# Single-residue variants of a minibinder against a luciferase-like domain-containing protein

The target is a bacterial luciferase-like domain-containing protein.

Target sequence: MAAFFGFHMPTFTFPGVPNDRLFDSVVDNAKAAEDAGFDLITVMDHFYQIRGIGPETEPMMEAYTTLSALATQTSRVKLGTLVTGVTYRNPALLAKMVTTLDVISKGRAILGIGAAWNEDEHMGYGFEFPPIAQRMDRLGEALTIAKLMFTQDRPSFEGTYYRINRALNVPRPVQPGGPKILVGGGGERRTLRLLAEHGDIGHWFGGNLEDLKRKKKVFEEHCAAVNRDPSEVLLTVGLTLVLAENEKDAKALMDGMTPERRAMAITVNVPQAAEVLGQYMDAGFGGFTFNNNVLQTKESIALAGELIKVVRGSAVPV

Starting minibinder sequence: DELLEEIFELIQKAVSLMGKPFDDDYELLKEIIKTLNEILNKTVERFGKDNIYRGDIVHNMRIAL

Backbone model:
């Protein structure tokens, strides 16, 4: 099974680049990732840069306008968010937007969606930010609406929070059955049930393989409860990928790490990284995302490309 | 290095809490978010504001919420 690789772009900060050239740099970043062999490019669905990536005054481009522009600049990569916050858009509008991206991209759209988490951003833009239980209810309704809008002629749905009434979505998506749906989040009661019911792709935190194995069993229990074949869902993980070109540089990076921290997929060279990914693949995790705030240069993206070649060329050597 | 050990312990705490039904429990979700913020604070303390890895692990966890 060939591993699936996503290039996630949480940062839009490029040194020395003025605003009227910002998108040129985004395109360069995206093309480098496509050339390196990544299967998916994602952006965040945020309006502010977020703490941990950069100060809120750093640029954050709106997700779907950016993806639509990238669709015209790329040819093979799938395009989506990691992930859309359910609270930011009417779900029928969201389905229309994703359908439009699918048409523009000639069948490369992915809908990534989750419950959202950023209260400050919601307050700043005047969005309602309900408690998590309500956000999960909204997520379930939004997933139902999206599938209906992708696949049916004039569907209706009457939910607690959302409704559509013989809604029309023309043109229909290019992809048969509509864009694939990624349900983000590892919440074991509500979120994994929604993944089992509605999702094509799951996305979890990759820093603890034993916890991931346990969570996969919980997900499989949800699948059984709703008569879903769990092999129909691609399980992906987000990893911090740190690569070095040689053993000396790798050793310098490793000197400040314990063996337990290395198990969180902080890697130092391509062979070591490939071995770590192989362990995840053996456990049933077929996809990985790596972030552009770590893979910041053409050289580092190309080195990630060598990792992709090794993992694909070895036919899962583990 | 005591700070690295503290950061690692907080990461493991966050992973443990994220294995609970936080998607059904507001107080649990608050505790997770508090733990992630503590990780960010200690990462800045240990590595400085300019360290490119200071928030990436937390970002990957936030995607998984």
């Amino acid at each position: 099974m060939a591993a699936f690789f996503g290039f996630h772009m949480p940062t839009f900060t490029f040194p020395g680049v003025p605003n009227d050239r910002l998108f040129d740099s985004v395109v360069d970043n995206a093309k480098a990732a496509e050339d390196a062999g990544f299967d998916l490019i994602t952006v965040m669905d945020h309006f502010y840069q977020i703490r941990g990536i950069g100060p809120e005054t750093e640029p954050m481009m709106e997700a779907y306008t950016t993806l639509s522009a990238l669709a015209t600049q790329t040819s093979r990569v799938k395009l989506g968010t990691l992930v859309t916050g359910v609270t930011y858009r009417n779900p029928a509008l969201l389905a229309k937007m994703v359908t439009t991206l699918d048409v523009i991209s000639k069948g490369r759209a992915i809908l990534g969606i989750g419950a959202a988490w950023n209260e400050d951003e919601h307050m700043g833009y005047g969005f309602e930010f309900p408690p998590i239980a309500q956000r999960m209810d909204r997520l379930g309704e939004a997933l139902t609406i999206a599938k209906l809008m992708f696949t049916q002629d004039r569907p209706s749905f009457e939910g607690t929070y959302y409704r559509i009434n013989r809604a029309l979505n023309v043109p229909r998506p290019v992809q048969p059955g509509g864009p694939k749906i990624l349900v983000g989040g590892g919440g074991e009661r509500r979120t994994l049930r929604l993944l089992a019911e509605h999702g094509d792709i799951g996305h979890w935190f990759g820093g603890n393989l034993e916890d991931l194995k346990r969570k996969k069993k919980v997900f499989e229990e949800h699948c059984a409860a709703v008569n879903r074949d769990p092999s129909e869902v691609l399980l992906t993980v987000g990893l911090t990928l740190v690569l070095a070109e040689n053993e000396k540089d790798a050793k310098a990076l490793m000197d400040g790490m314990t063996p337990e921290r290395r198990a969180m997929a902080i890697t130092v060279n391509v062979p070591q990284a490939a071995e770590v990914l192989g362990q995840y693949m053996d456990a049933g995790f077929g996809g990985f995302t790596f972030n552009n705030n770590v893979l910041q240069t053409k050289e580092s993206i190309a080195l990630a490309g060598e990792l992709i070649k090794v993992v694909r060329g070895s036919a899962v050597p583990v | 290095d005591e700070l690295l050990e503290e950061i690692f312990e907080l990461i493991q705490k966050a992973v443990s809490l994220m294995g609970k039904p936080f998607d059904d429990d507001y107080e649990l979700l608050k505790e997770i978010i508090k733990t992630l913020n503590e990780i960010l604070n200690k990462t800045v303390e240990r590595f400085g504001k300019d360290n490119i890895y200071r928030g990436d692990i937390v970002h990957n966890m936030r995607i998984a919420l």

All structures and binding outcomes described here are computed predictions, not measurements.

Trial 1. The change p.Ile63His, in binder helix 3, is predicted to impair binding severely. Ile63 rests against target Leu82 and His203, whereas the histidine variant cannot be placed reliably on the target. A polar ring probably suits this spot less well than a branched hydrocarbon. The starting sequence remains the working design.

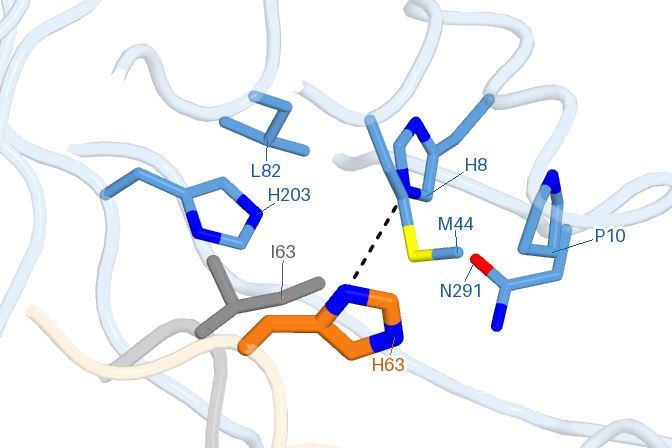
Close-up of p.Ile63His, with the old side chain in gray, the new one in orange and target residues, including Leu82 and His203, in blue. The close-ups each come from a single predicted structure, whose polar contacts are dashed; only those that persist from model to model count as bonds in the text.

Trial 2. With p.Asp25Met, in the loop between helices 1 and 2, the design is a much poorer predicted binder. Asp25 only grazes target Ile132, so its contacts do not explain why the variant lacks a dependable binding mode. The aspartate may help to shape the loop, and it is retained.

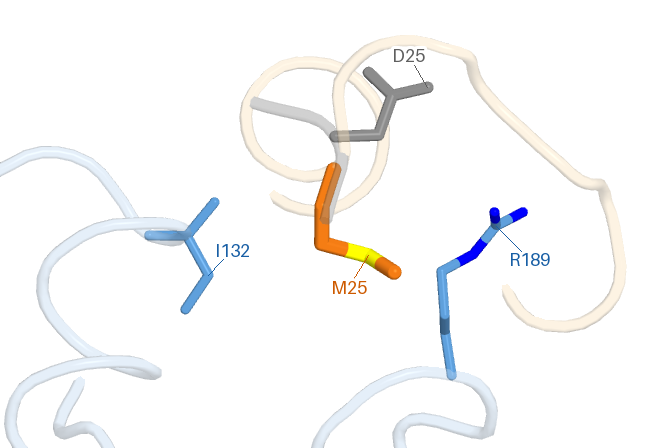
The p.Asp25Met variant laid onto the working design's pose, with target Ile132 and Arg189.

Trial 3. In helix 3, p.Met61Trp is predicted to be strongly deleterious and is not kept. Met61 lies against target Phe205, but with tryptophan no well-defined complex emerges. A flexible methionine can adapt to an aromatic neighbour, and the larger, rigid indole may not fit the same space.

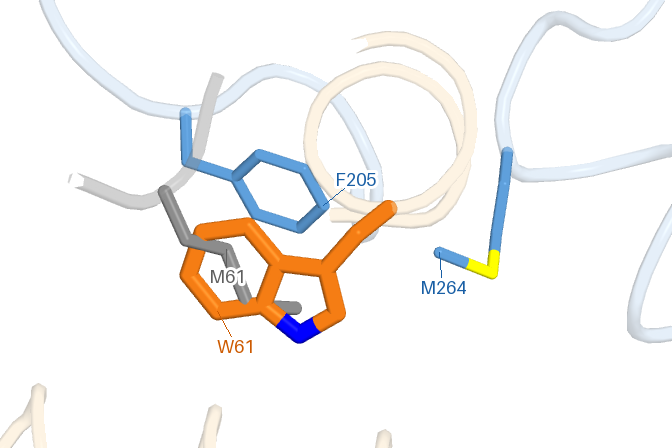
The p.Met61Trp variant overlaid on the working design's pose, with target Phe205 and Met264.

Trial 4. By the model, p.Met18His in helix 1 makes the design far less likely to bind. Met18 has only marginal contact with target Gly186, Glu188 and Lys215, too little to account for the variant's uncertain placement. Methionine, which stays, may instead support the binder's own hydrophobic packing.

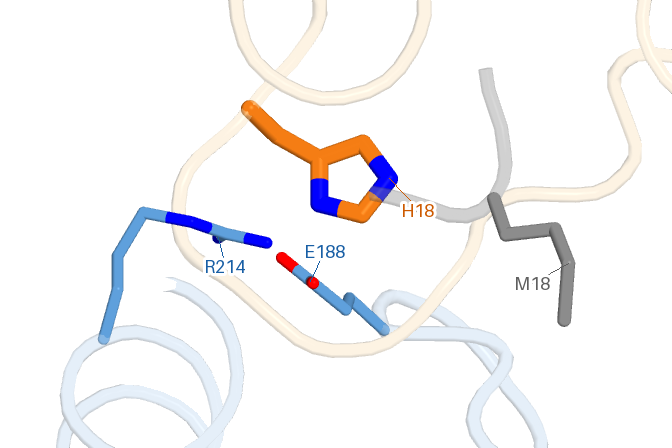
The p.Met18His variant superposed on the working design's pose, with target Glu188 and Arg214.

Trial 5. The helix 2 change p.Leu40Arg gives a poorer predicted binder and is set aside. Leu40 sits against target Arg51 and Gly52, while the arginine variant has no trustworthy position on the target. A charged group may be a poor substitute for the nonpolar surface that leucine offers this target loop.

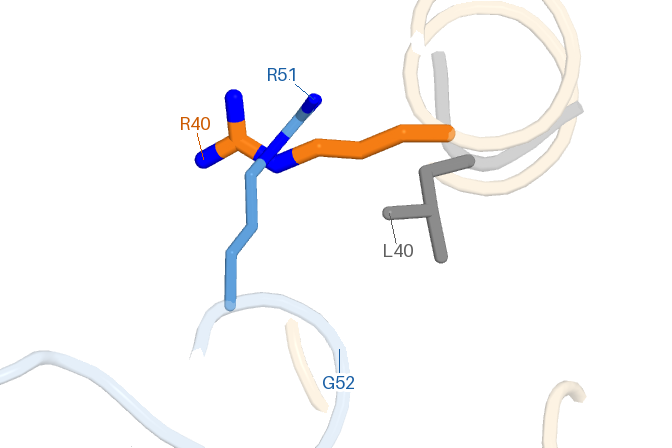
The p.Leu40Arg variant laid onto the working design's pose, with target Arg51 and Gly52.

Trial 6. Shortening a helix 3 side chain through p.Ile57Val is predicted to impair binding greatly. Ile57 contacts target Phe205 and Met264, and the valine variant yields no reliable complex. Valine is also hydrophobic and branched but has one carbon fewer, which suggests that isoleucine's full reach matters here. Ile57 is kept.

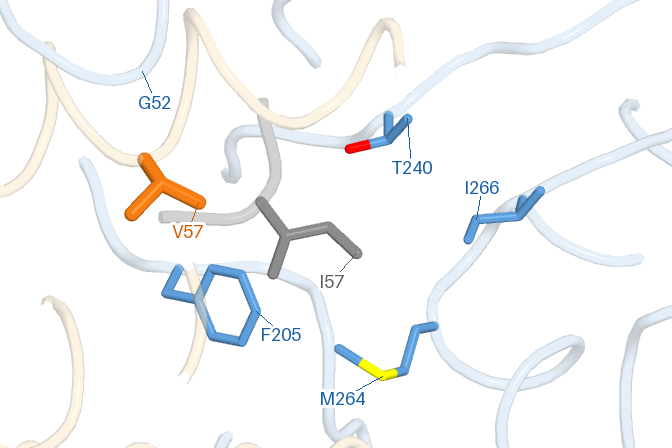
The p.Ile57Val variant overlaid on the working design's pose, with target residues including Phe205, Thr240 and Met264.

Trial 7. At the binder's C-terminus, p.Leu65Asp is predicted to be highly deleterious. Leu65 merely brushes target Gly185, so direct contact says little about why the variant's placement becomes doubtful. An extra negative charge beside the terminal carboxylate may be costly to shield from water. The working design is unchanged.

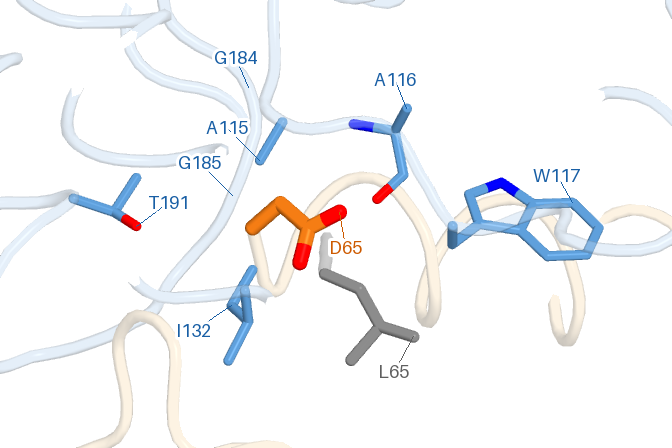
The p.Leu65Asp variant superposed on the working design's pose, with target residues including Trp117, Gly184 and Gly185.

Trial 8. With p.Tyr26Glu, near the start of helix 2, the design is a much better predicted binder. Tyr26 hardly reaches target Ile132, whereas Glu26 lies against target Pro131 and hydrogen-bonds to the Ile132 backbone. Binder Asp24 also gains contact with target Arg190. A carboxylate is a good acceptor for a backbone amide, and this bond plausibly anchors the helix and the preceding loop. The variant becomes the working design.

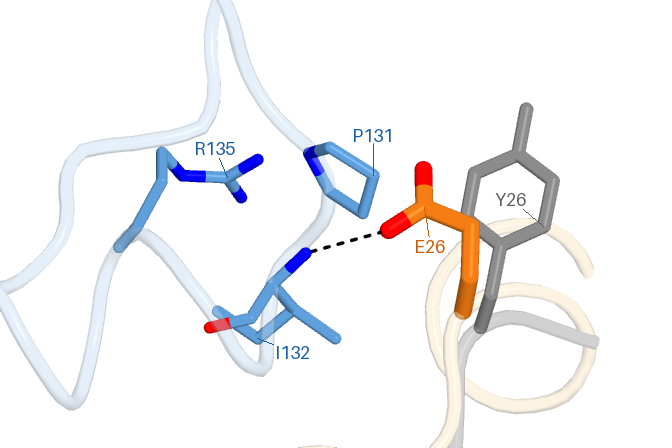
Close-up of p.Tyr26Glu with target Pro131, Ile132 and Arg135.

Trial 9. The change p.Gln12Glu, in helix 1, is predicted to improve binding. Neither side chain holds a persistent contact with the target, so the effect appears indirect, perhaps electrostatic. Elsewhere, binder Val15 gains contact with target Met264, binder Phe47 meets target Asp255, and binder Asn51 hydrogen-bonds to the backbone of target Leu253. Binder Ile63 loses contact with target His203. The working design now carries both Glu12 and Glu26.

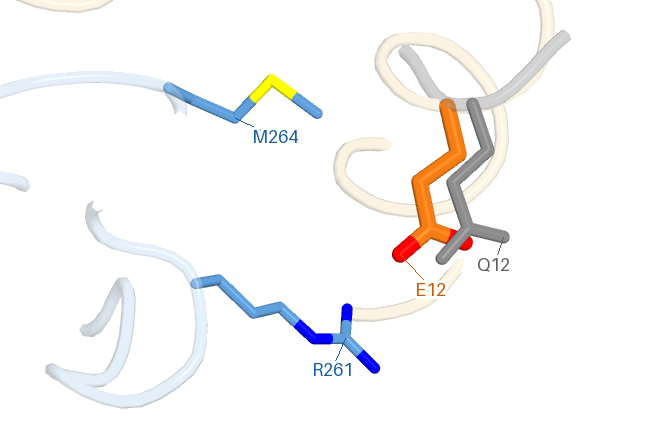
Close-up of p.Gln12Glu with target Arg261 and Met264.

Trial 10. A variant bearing p.Ile33Tyr in helix 2 is less likely to bind, by the model. Tyr33 settles against target Trp117, which Ile33 only skims, and binder His59 and Ile63 gain contact with target His8 and His203, respectively. However, the salt bridge from binder Glu5 to target Arg261 disappears, as do the contacts of binder Val15 and Phe47 with target Met264 and Asp255. The bulky ring may shift the binder at the expense of these interactions, and it is not adopted.

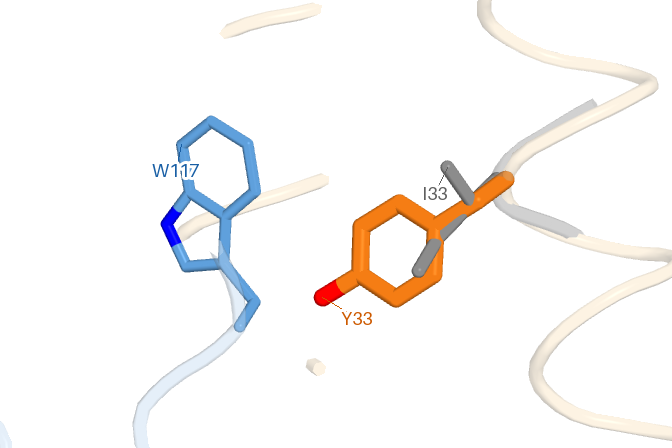
Close-up of p.Ile33Tyr with target Trp117.

Trial 11. Applied to the current working design, the loop change p.Asp25Met is again predicted to be strongly deleterious. Asp25 still makes only glancing contact with target Ile132, and the methionine variant again cannot be positioned with confidence. The same result in both backgrounds is consistent with a structural or electrostatic role for the aspartate, which stays.

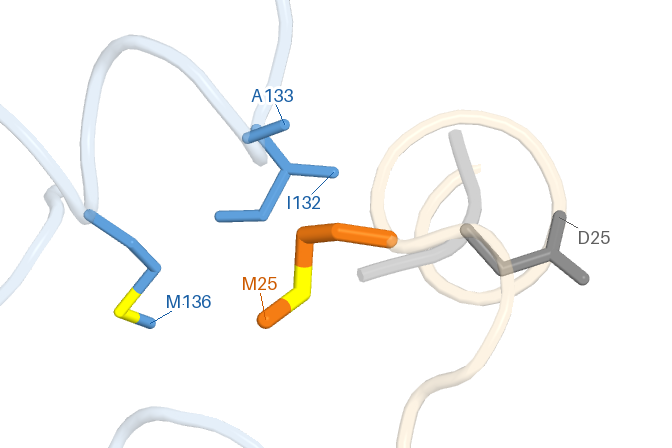
The p.Asp25Met variant laid onto the working design's pose, with target Ile132, Ala133 and Met136.

Trial 12. In the same loop, p.Asp23Ile produces a far poorer predicted binder and is discarded. Asp23 nestles among target Met136, Gly187, Arg189 and Arg190, and it hydrogen-bonds to the backbone of target Arg190 and Thr191 and to the Thr191 side chain. The isoleucine side chain cannot form such bonds, which probably explains why no credible complex is obtained.

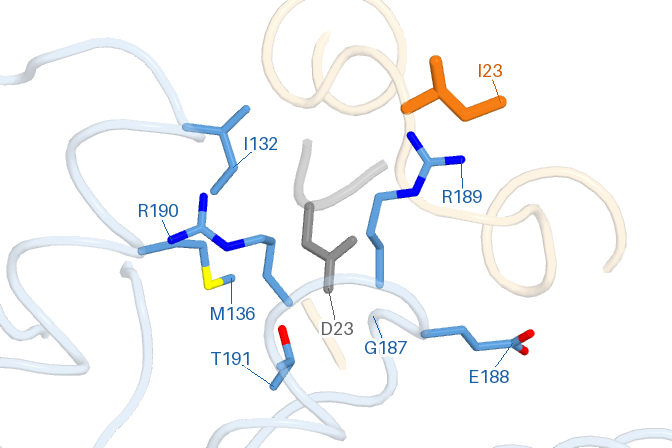
The p.Asp23Ile variant overlaid on the working design's pose, with target residues including Met136, Arg190 and Thr191.

Trial 13. The neighbouring loop change p.Asp24Gln is predicted to impair binding. Asp24 forms salt bridges with target Arg189 and Arg190, whereas neutral Gln24 simply leans on Arg189. Binder Asp23 gains hydrogen bonds to the backbone of target Glu188 and Arg189, but binder Val15, Phe47 and Asn51 lose their respective interactions with target Met264, Asp255 and Leu253. The arginine pair appears to favor a negative partner, and Asp24 is retained.

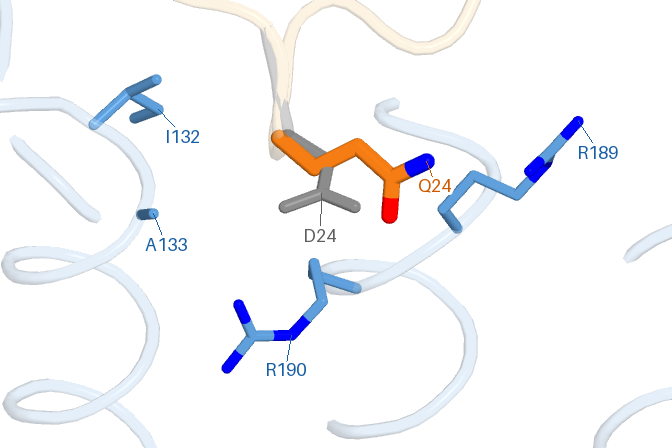
Close-up of p.Asp24Gln with target Ile132, Ala133, Arg189 and Arg190.

Trial 14. In helix 1, p.Phe8Tyr is predicted to be roughly neutral. Phe8 contacts target Met257 and Arg261, and Tyr8 keeps only the Arg261 contact. Either aromatic ring can lie along an arginine side chain, and the added hydroxyl seems to bring no net advantage. The working design keeps phenylalanine.

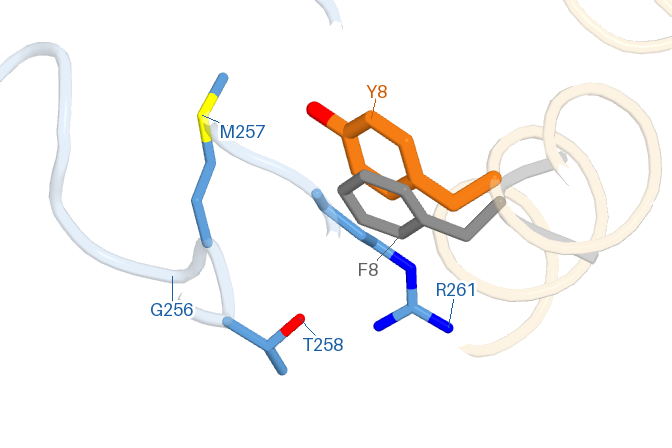
Close-up of p.Phe8Tyr with target Gly256, Met257, Thr258 and Arg261.

Trial 15. With p.Leu40Glu in helix 2, the design is much less likely to bind, by the model. Glu40 still touches target Arg51 and Gly52, but it lacks the hydrogen bond that the Leu40 backbone makes to Arg51 and forms no salt bridge in return. Binder Phe8 trades target Arg261 for Pro259, binder Glu5 loses its salt bridge to Arg261, and binder Val15 parts from target Met264. Since both charges fare poorly at position 40, the site probably prefers a nonpolar side chain. Leucine stays.

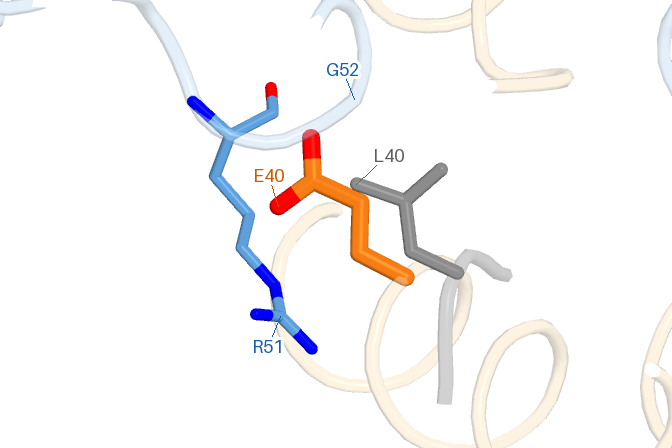
Close-up of p.Leu40Glu with target Arg51 and Gly52.

The best design overall combines p.Tyr26Glu with p.Gln12Glu. It is a far better predicted binder than the starting design, and its interface is modelled with confidence.

Final sequence: DELLEEIFELIEKAVSLMGKPFDDDEELLKEIIKTLNEILNKTVERFGKDNIYRGDIVHNMRIAL

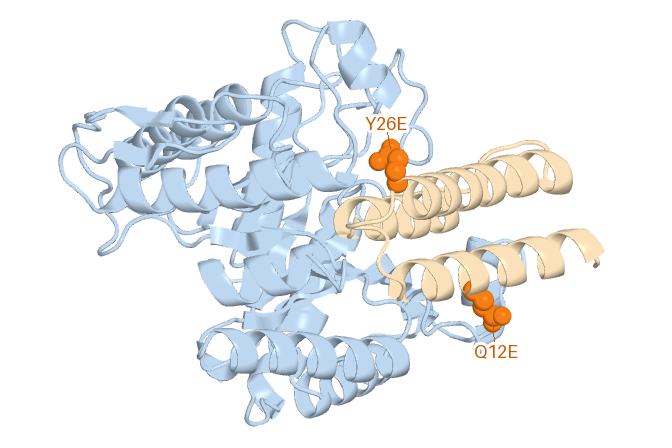
The whole final complex, with the target in pale blue, the binder in pale orange and the side chains introduced by p.Gln12Glu and p.Tyr26Glu as orange spheres.

Against this target, the predictions favor an acidic stretch leading into binder helix 2. Asp23 supplies hydrogen bonds to target Arg190 and Thr191, Asp24 pairs with target Arg189 and Arg190, and Glu26 engages the backbone of target Ile132. Acidic residues are also favored at binder positions 12 and 25, despite little direct contact.

The predictions also favor closely fitted hydrophobic side chains on the binder: Ile57 and Met61 against target Phe205, Ile63 against target Leu82, and Leu40 against target Arg51 and Gly52. Position 8 accepts phenylalanine or tyrosine beside target Arg261. Binder Asp56, His59 and Asn60 add modelled hydrogen bonds from helix 3, although no trial tests them.

The changes to avoid, by the model, are loss of the loop carboxylates, a shorter side chain at binder position 57, a bulky aromatic at 33 or 61, and polar or charged replacements at 18, 40, 63 and 65. Sparse contact with the target does not mean that a position is free to vary.